# Side-chain replacements in a minibinder against a DUF7435 domain-containing protein

The surface covered by the binder spanned a helix, adjoining strands and the C-terminal tail of a DUF7435 domain-containing protein, and mixed aromatic and aliphatic side chains with acidic ones. The 94-residue minibinder faced it with its second and third helices. All structures and changes in binding described here were computed by a model, not observed in experiments.

Target sequence: MSGEWFETEYGAMHHSDNWQLVAKTNGSYDLYQFERGDNPFWFKILNTDLETAKVYVEFVEREDVDA

Starting binder: DNELEEAYEELKDALEAFQKEIEEAKNDGGGLSREDLKQLVKQLREIKNNIKDFMKLMREKGASDDEKELVDQIIKLFSKLVNAILDFIKKLLQ

Co-folded model of the target and the binder:
Amino acid sequence: MSGEWFETEYGAMHHSDNWQLVAKTNGSYDLYQFERGDNPFWFKILNTDLETAKVYVEFVEREDVDA
Amino acid sequence: DNELEEAYEELKDALEAFQKEIEEAKNDGGGLSREDLKQLVKQLREIKNNIKDFMKLMREKGASDDEKELVDQIIKLFSKLVNAILDFIKKLLQ
């Protein structure tokens, strides 16, 4: 994990604390996004390979889709 | 009771509308611009917020096993849409 990701026991955590990757036994990763609010929780975005998950996060984080 | 059904139908309609947009983008035969992709990601975020609201409503109402199964199906559809958009993002970034 390079750049803005830190290794965890189960995968990786993004430096922003808004994204988590959980490694699966088949070598894929579950990507989660942290949902804030009255009942905060981790929302599963998709299961995919490590590099693809990072591409999604990088695109969302670097492009201001909410303005 | 009626509240859950209405929320589910709205969510289903949003997912179907988004599937149509993805299909139209594929049928145009070209890649998507950065601005097109930003719009699609914005729509994904809106759908995700609707899923979040539906899950909250299910929790408040004590959803049955059958109703929880519908959420699983919706999340799988959502993930397929994200994956389809990722294919376009990867092409843009090449």

Each variant was compared with the parent sequence, meaning the best design up to that point. All replacements were in the binder.

## V82L

V82L, in helix 3, was predicted to be harmful. Val82 had rested against target Ile45, Leu46 and Tyr56. Leucine kept the latter two but lost Ile45, and binder Phe78 came away from target Phe43, suggesting that the longer side chain disturbed a close fit.

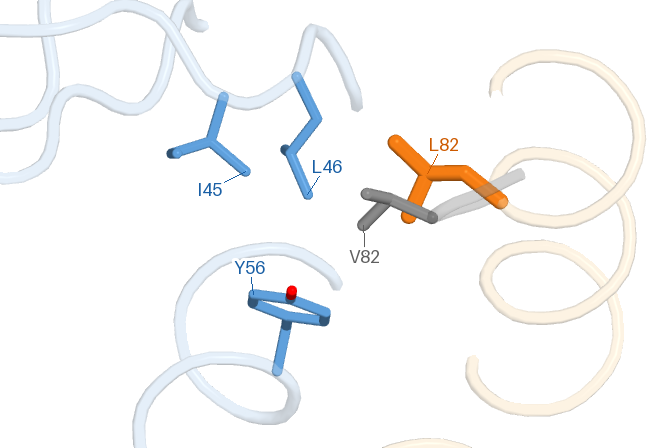
V82L beside target Ile45, Leu46 and Tyr56, with the old side chain gray, the new one orange and target residues blue. Here and below, any dashes link polar atoms that lie close in one sampled model; the discussion ignores those that don't recur across predictions.

## L37M

Predicted affinity was lower with L37M, in helix 2. Leu37 had lain against target Phe59, which flexible, unbranched methionine may have suited less well. The variant could not be placed reliably, so its contacts were unknown.

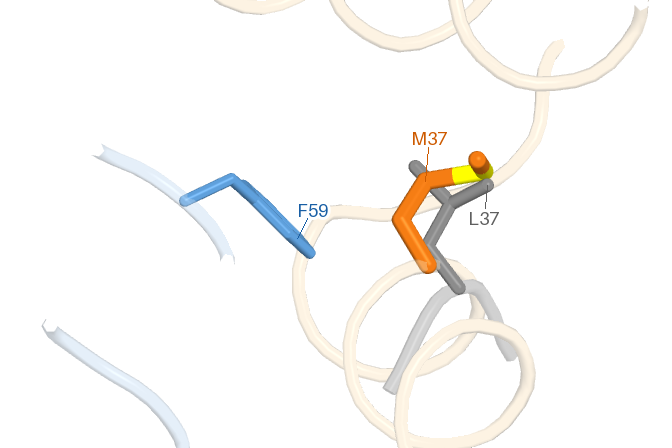
L37M near target Phe59.

## I51L and K90I

Together, I51L and K90I lowered predicted affinity sharply. Ile51 in helix 2 had contacted target Phe43, while Lys90 in helix 3 had leaned on and hydrogen-bonded to target Thr52. An isoleucine side chain cannot form that bond, but no dependable complex emerged and either replacement could have been responsible.

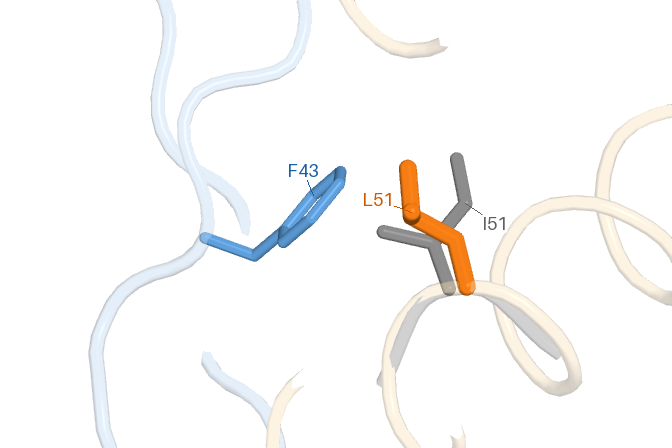
I51L near target Phe43.

## L37G and K42D

The helix 2 pair L37G and K42D was predicted to be very harmful, and the binding mode became uncertain. Glycine removed the side chain that covered target Phe59 and tends to destabilize helices. Lys42 had only grazed target Val65, but aspartate put negative charge near an acidic tail. Both may have contributed.

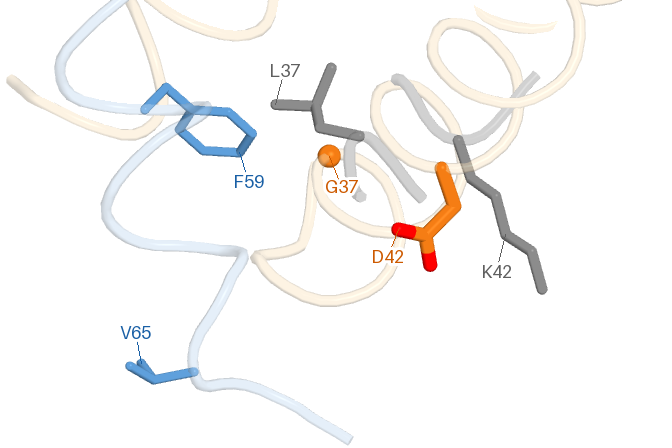
L37G and K42D with target Phe59 and Val65.

## I89Y

I89Y reduced predicted affinity. Ile89 in helix 3 had met target Phe59 with a compact, nonpolar side chain. The larger, more polar tyrosine may have been harder to accommodate, although the modelled complex was too uncertain to show this.

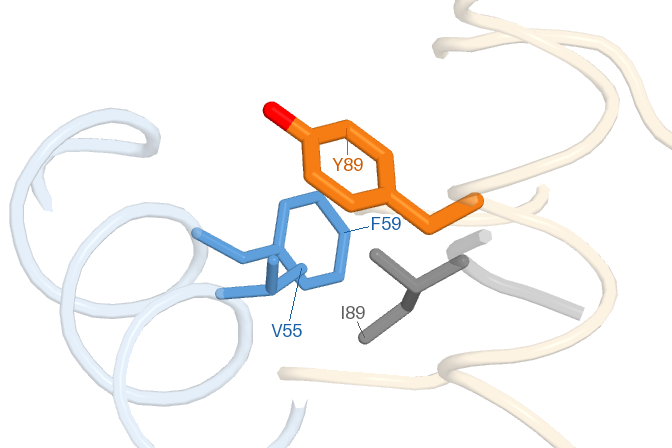
I89Y near target Val55 and Phe59.

## K52I

K52I was predicted to be helpful and was carried forward. Lys52 in helix 2 had contacted target Glu35 and Phe41, forming a salt bridge with the glutamate. Isoleucine gave up the bridge, stayed against both residues and also reached target Phe43. Covering these aromatic rings was apparently worth more than the charge pair.

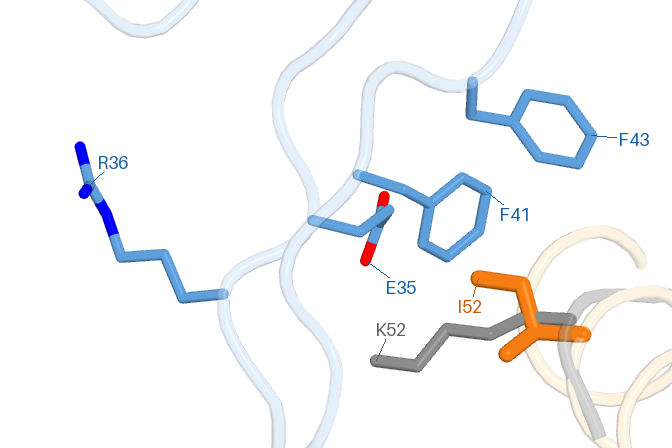
K52I with target Glu35, Arg36, Phe41 and Phe43.

## F78L

With F78L, predicted affinity fell. Phe78 in helix 3 had spanned target Phe43 and Ile45, whereas the smaller leucine reached only Phe43. Elsewhere, binder Arg45 switched its salt bridge from target Asp64 to Asp66, Val41 gained target Val65, and Lys48 bonded to target Gln33. These gains did not appear to offset the reduced coverage of the strand.

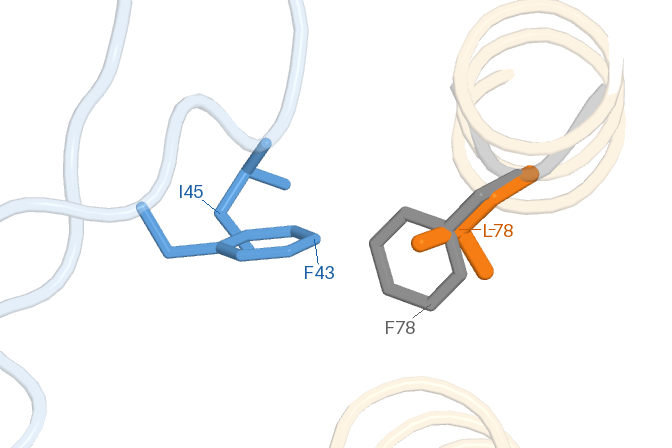
F78L beside target Phe43 and Ile45.

## L37I and A84L

Predicted affinity was much higher with L37I and A84L, and both entered the parent sequence. Ile37 contacted target Phe59 as leucine had, and position 84 in helix 3 had no stable target contact before or after. Binder Ile75 newly reached target Phe43. The contacts did not explain so large a gain, and neither replacement could be credited alone.

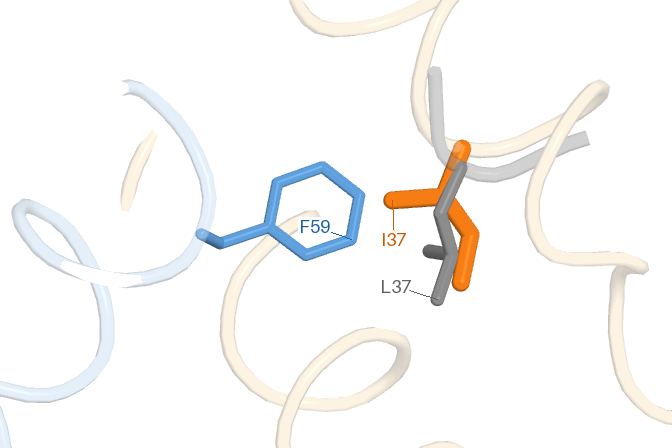
L37I near target Phe59.

## L86F and L93N

L86F with L93N, both in helix 3, was predicted to be strongly harmful. Leu86 had sat against target Thr52 and Tyr56, while Leu93 had only brushed target Val55. Phenylalanine may have crowded the target helix, and asparagine favors helices less than leucine does, but no reliable structure distinguished these possibilities.

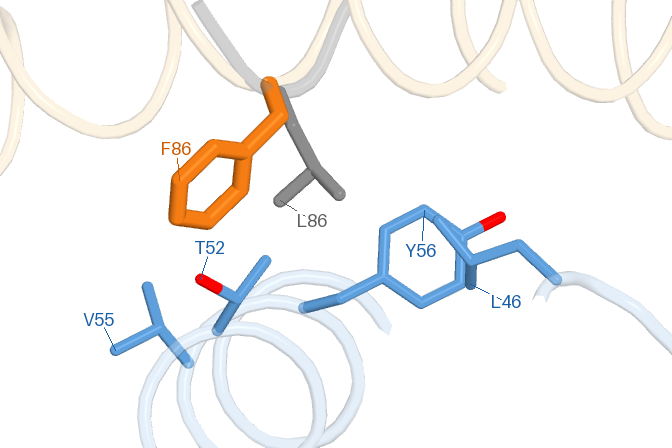
L86F among target Leu46, Thr52, Val55 and Tyr56.

## S79I

S79I caused a large drop in predicted affinity. Ser79 in helix 3 had touched target Leu46 and hydrogen-bonded to the backbone of target Ile45. Isoleucine kept the nonpolar contact but lost the bond. Binder Leu86 gained Leu46, while Ile75 lost target Phe43. A small hydroxyl-bearing side chain thus seemed to suit the exposed strand backbone better than added bulk.

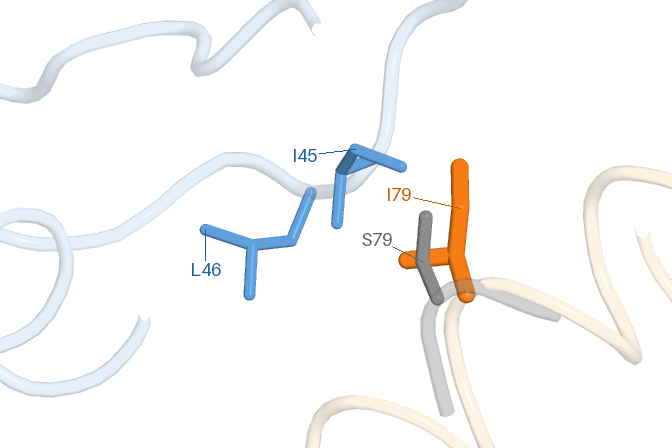
S79I beside target Ile45 and Leu46.

## R34Q, R45Y, L86K and I89V

The combination of R34Q, R45Y, L86K and I89V gave much lower predicted affinity. Binder Arg34 and Arg45 had formed salt bridges with target Glu63 and Asp66, respectively. In the different orientation that resulted, Gln34 had no lasting contact and Tyr45 bonded to the backbone of target Lys44. Positions 86 and 89 left the target helix: Lys86 met target Gln33, Glu35 and Phe43, and Val89 met Phe41. Losing charge pairs while charging a nonpolar position may have disfavored the original arrangement.

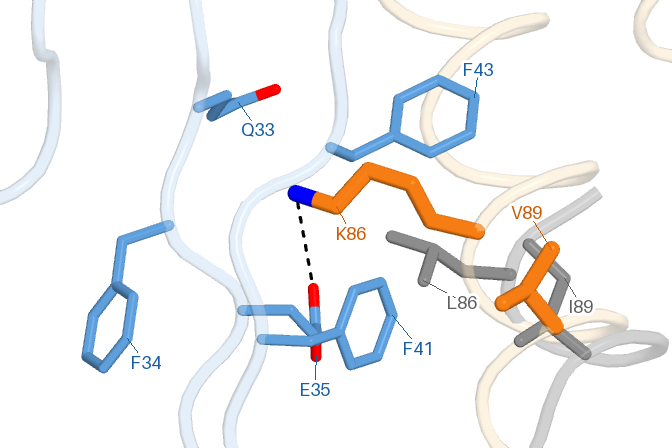
L86K and I89V with target Gln33, Phe34, Glu35, Phe41 and Phe43, the old binder laid onto the new pose.

## V41L, N50K, N83M and L92V

V41L, N50K, N83M and L92V were jointly predicted to be helpful, and all were retained. Leu41 in helix 2 kept valine's contacts with target Phe59 and Val65 and extended to Tyr56 and Ala67. Met83 in helix 3 settled against target Leu46, which asparagine had scarcely reached. Position 50 remained without steady contact, and Val92 lost a marginal one with Phe59.

Binder Arg45 also gained a salt bridge with target Glu35, and both it and Lys48 bonded to the backbone of target Ala67. Fuller packing and a better-held tail plausibly explained the gain, though no replacement was isolated.

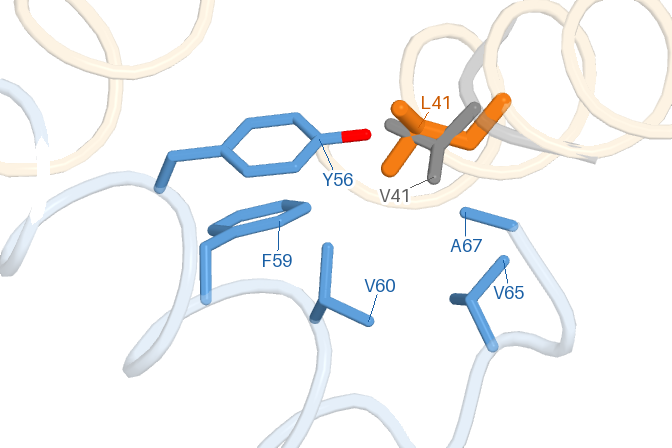
V41L among target Tyr56, Phe59, Val60, Val65 and Ala67.

## I37F, K48R, I51Y and S79M

Predicted affinity dropped steeply with I37F, K48R, I51Y and S79M, and no trustworthy placement was found. Aromatic rings replaced the isoleucines facing target Phe59 and Phe43, and methionine removed the hydroxyl that bonded to target Ile45. Arginine kept the charge of Lys48 but may not have reproduced its bonds to target Gln33, Glu35 and Ala67. Crowding was possible, since all four side chains grew.

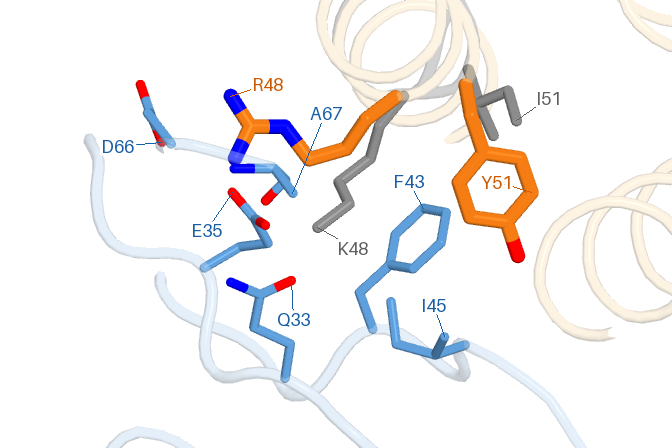
K48R and I51Y with target Gln33, Glu35, Phe43, Ile45, Asp66 and Ala67, the variant laid onto the earlier design's pose.

## R34M, R45F, K48A and F78L

R34M, R45F, K48A and F78L together were predicted to be very harmful. The first three removed positive charges that had paired with target Glu63, Asp66 and Glu35, although Arg34 had also lain near the like-charged target Arg62. F78L had already been unfavorable alone. Lost charge complementarity probably added to the cost, but the complex was poorly defined.

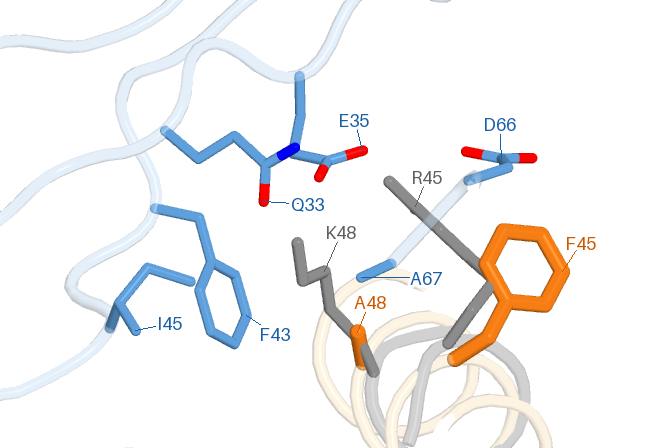
R45F and K48A with target Gln33, Glu35, Phe43, Ile45, Asp66 and Ala67, the variant laid onto the earlier design's pose.

## L44N, R45P, F78L and I89T

A large loss of predicted affinity followed L44N, R45P, F78L and I89T. Proline removed the salt bridges of binder Arg45 and probably distorted helix 2. The other replacements shrank or added polarity to side chains by target Tyr56 (a faint contact), Phe43, Ile45 and Phe59. The structure was uncertain, and the effects could not be separated.

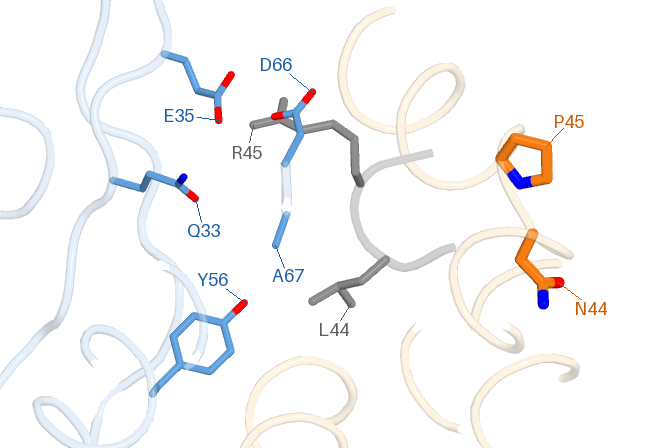
R45P and L44N with target Gln33, Glu35, Tyr56, Asp66 and Ala67, the variant laid onto the earlier design's pose.

## I75K, F78I, S79I and L86R

The helix 3 set I75K, F78I, S79I and L86R was predicted to be highly harmful, and the binder shifted. Lys75 left target Phe43 and Lys44 for Leu46 and took over the Ile45 backbone bond formerly made by Ser79. Ile78 moved from target Phe43 and Ile45 to Leu46 and Tyr56, and Ile79 lay against Leu46 and Thr48. Arg86 bonded to target Thr52 and traded Tyr56 for Val55. The new contacts apparently substituted poorly for the old, and S79I had been costly by itself.

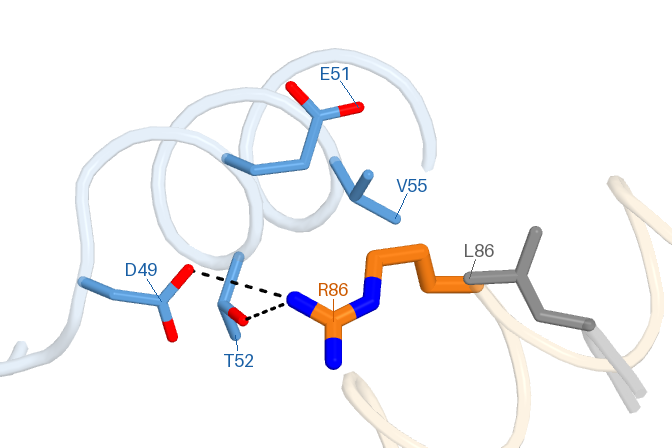
L86R with target Asp49, Glu51, Thr52 and Val55, the old binder laid onto the new pose.

## K42R

K42R was predicted to be harmless, with no clear benefit, and was not adopted. Lys42 in helix 2 had no persistent target contact in the parent sequence, and arginine only skimmed target Val65 and Asp66. This was consistent with a peripheral position that tolerated either basic residue.

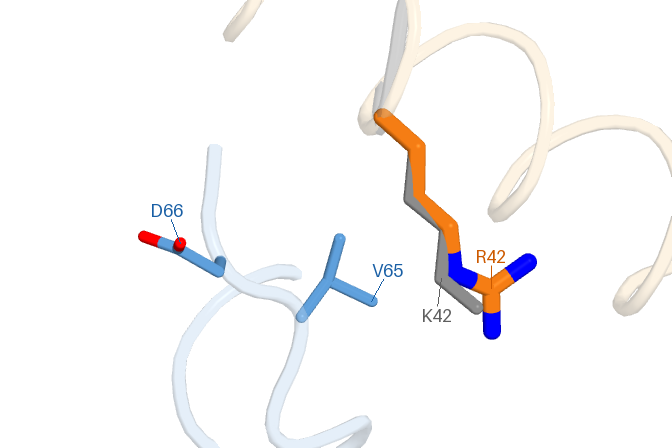
K42R near target Val65 and Asp66.

## R45K and I89Y

Predicted affinity was far lower with R45K and I89Y. Lys45 kept the positive charge but none of arginine's contacts with target Glu35, Asp66 and Ala67, perhaps because an amine cannot bridge partners as a guanidinium group can. Tyr89 stayed on target Phe59 and bonded to Arg62, but binder Lys38 and Leu41 lost target Val65, and Leu41 also lost Tyr56. I89Y had been unfavorable in an earlier parent sequence, so R45K could not be blamed alone.

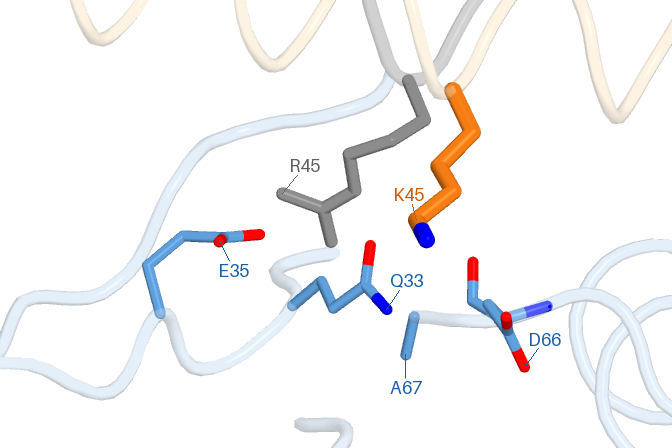
R45K with target Gln33, Glu35, Asp66 and Ala67.

## The resulting design

The best design carried L37I, V41L, N50K, K52I, N83M, A84L and L92V. Its predicted affinity was much higher than that of the starting binder, and its interface was modelled with confidence.

Final binder: DNELEEAYEELKDALEAFQKEIEEAKNDGGGLSREDIKQLLKQLREIKNKIIDFMKLMREKGASDDEKELVDQIIKLFSKLVMLILDFIKKVLQ

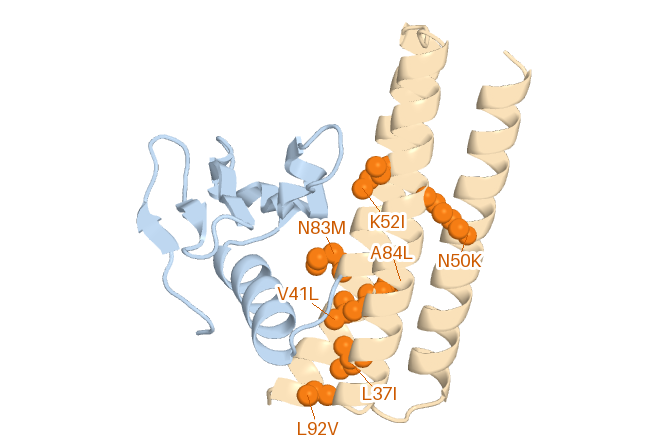
The final complex, with the target pale blue, the binder pale orange and side chains that differ from the start as orange spheres.

## What the predictions favored

The predictions favored a closely fitted nonpolar face. Binder Ile51, Ile52, Met55, Ile75 and Phe78 covered the strand surface around target Phe41, Phe43 and Ile45. Val82 and Met83 met target Leu46, while Ile37, Leu41, Leu86 and Ile89 lined the target helix around Tyr56 and Phe59. Single replacements supported isoleucine over lysine at 52, phenylalanine over leucine at 78, valine over leucine at 82, a branched side chain over methionine at 37, and isoleucine over tyrosine at 89.

Among polar contacts, the clearest preference was for Ser79, bonded to the backbone of target Ile45. The favored design also kept Lys90 at target Thr52, and Arg34, Arg45 and Lys48 opposite target Glu63, Asp66 and Glu35, although these were altered only in combinations. The predictions argued against a bulky nonpolar residue at 79 and, less directly, against charged or aromatic residues at 86, glycine or proline in helix 2, and removal of the basic side chains facing the target's acidic residues.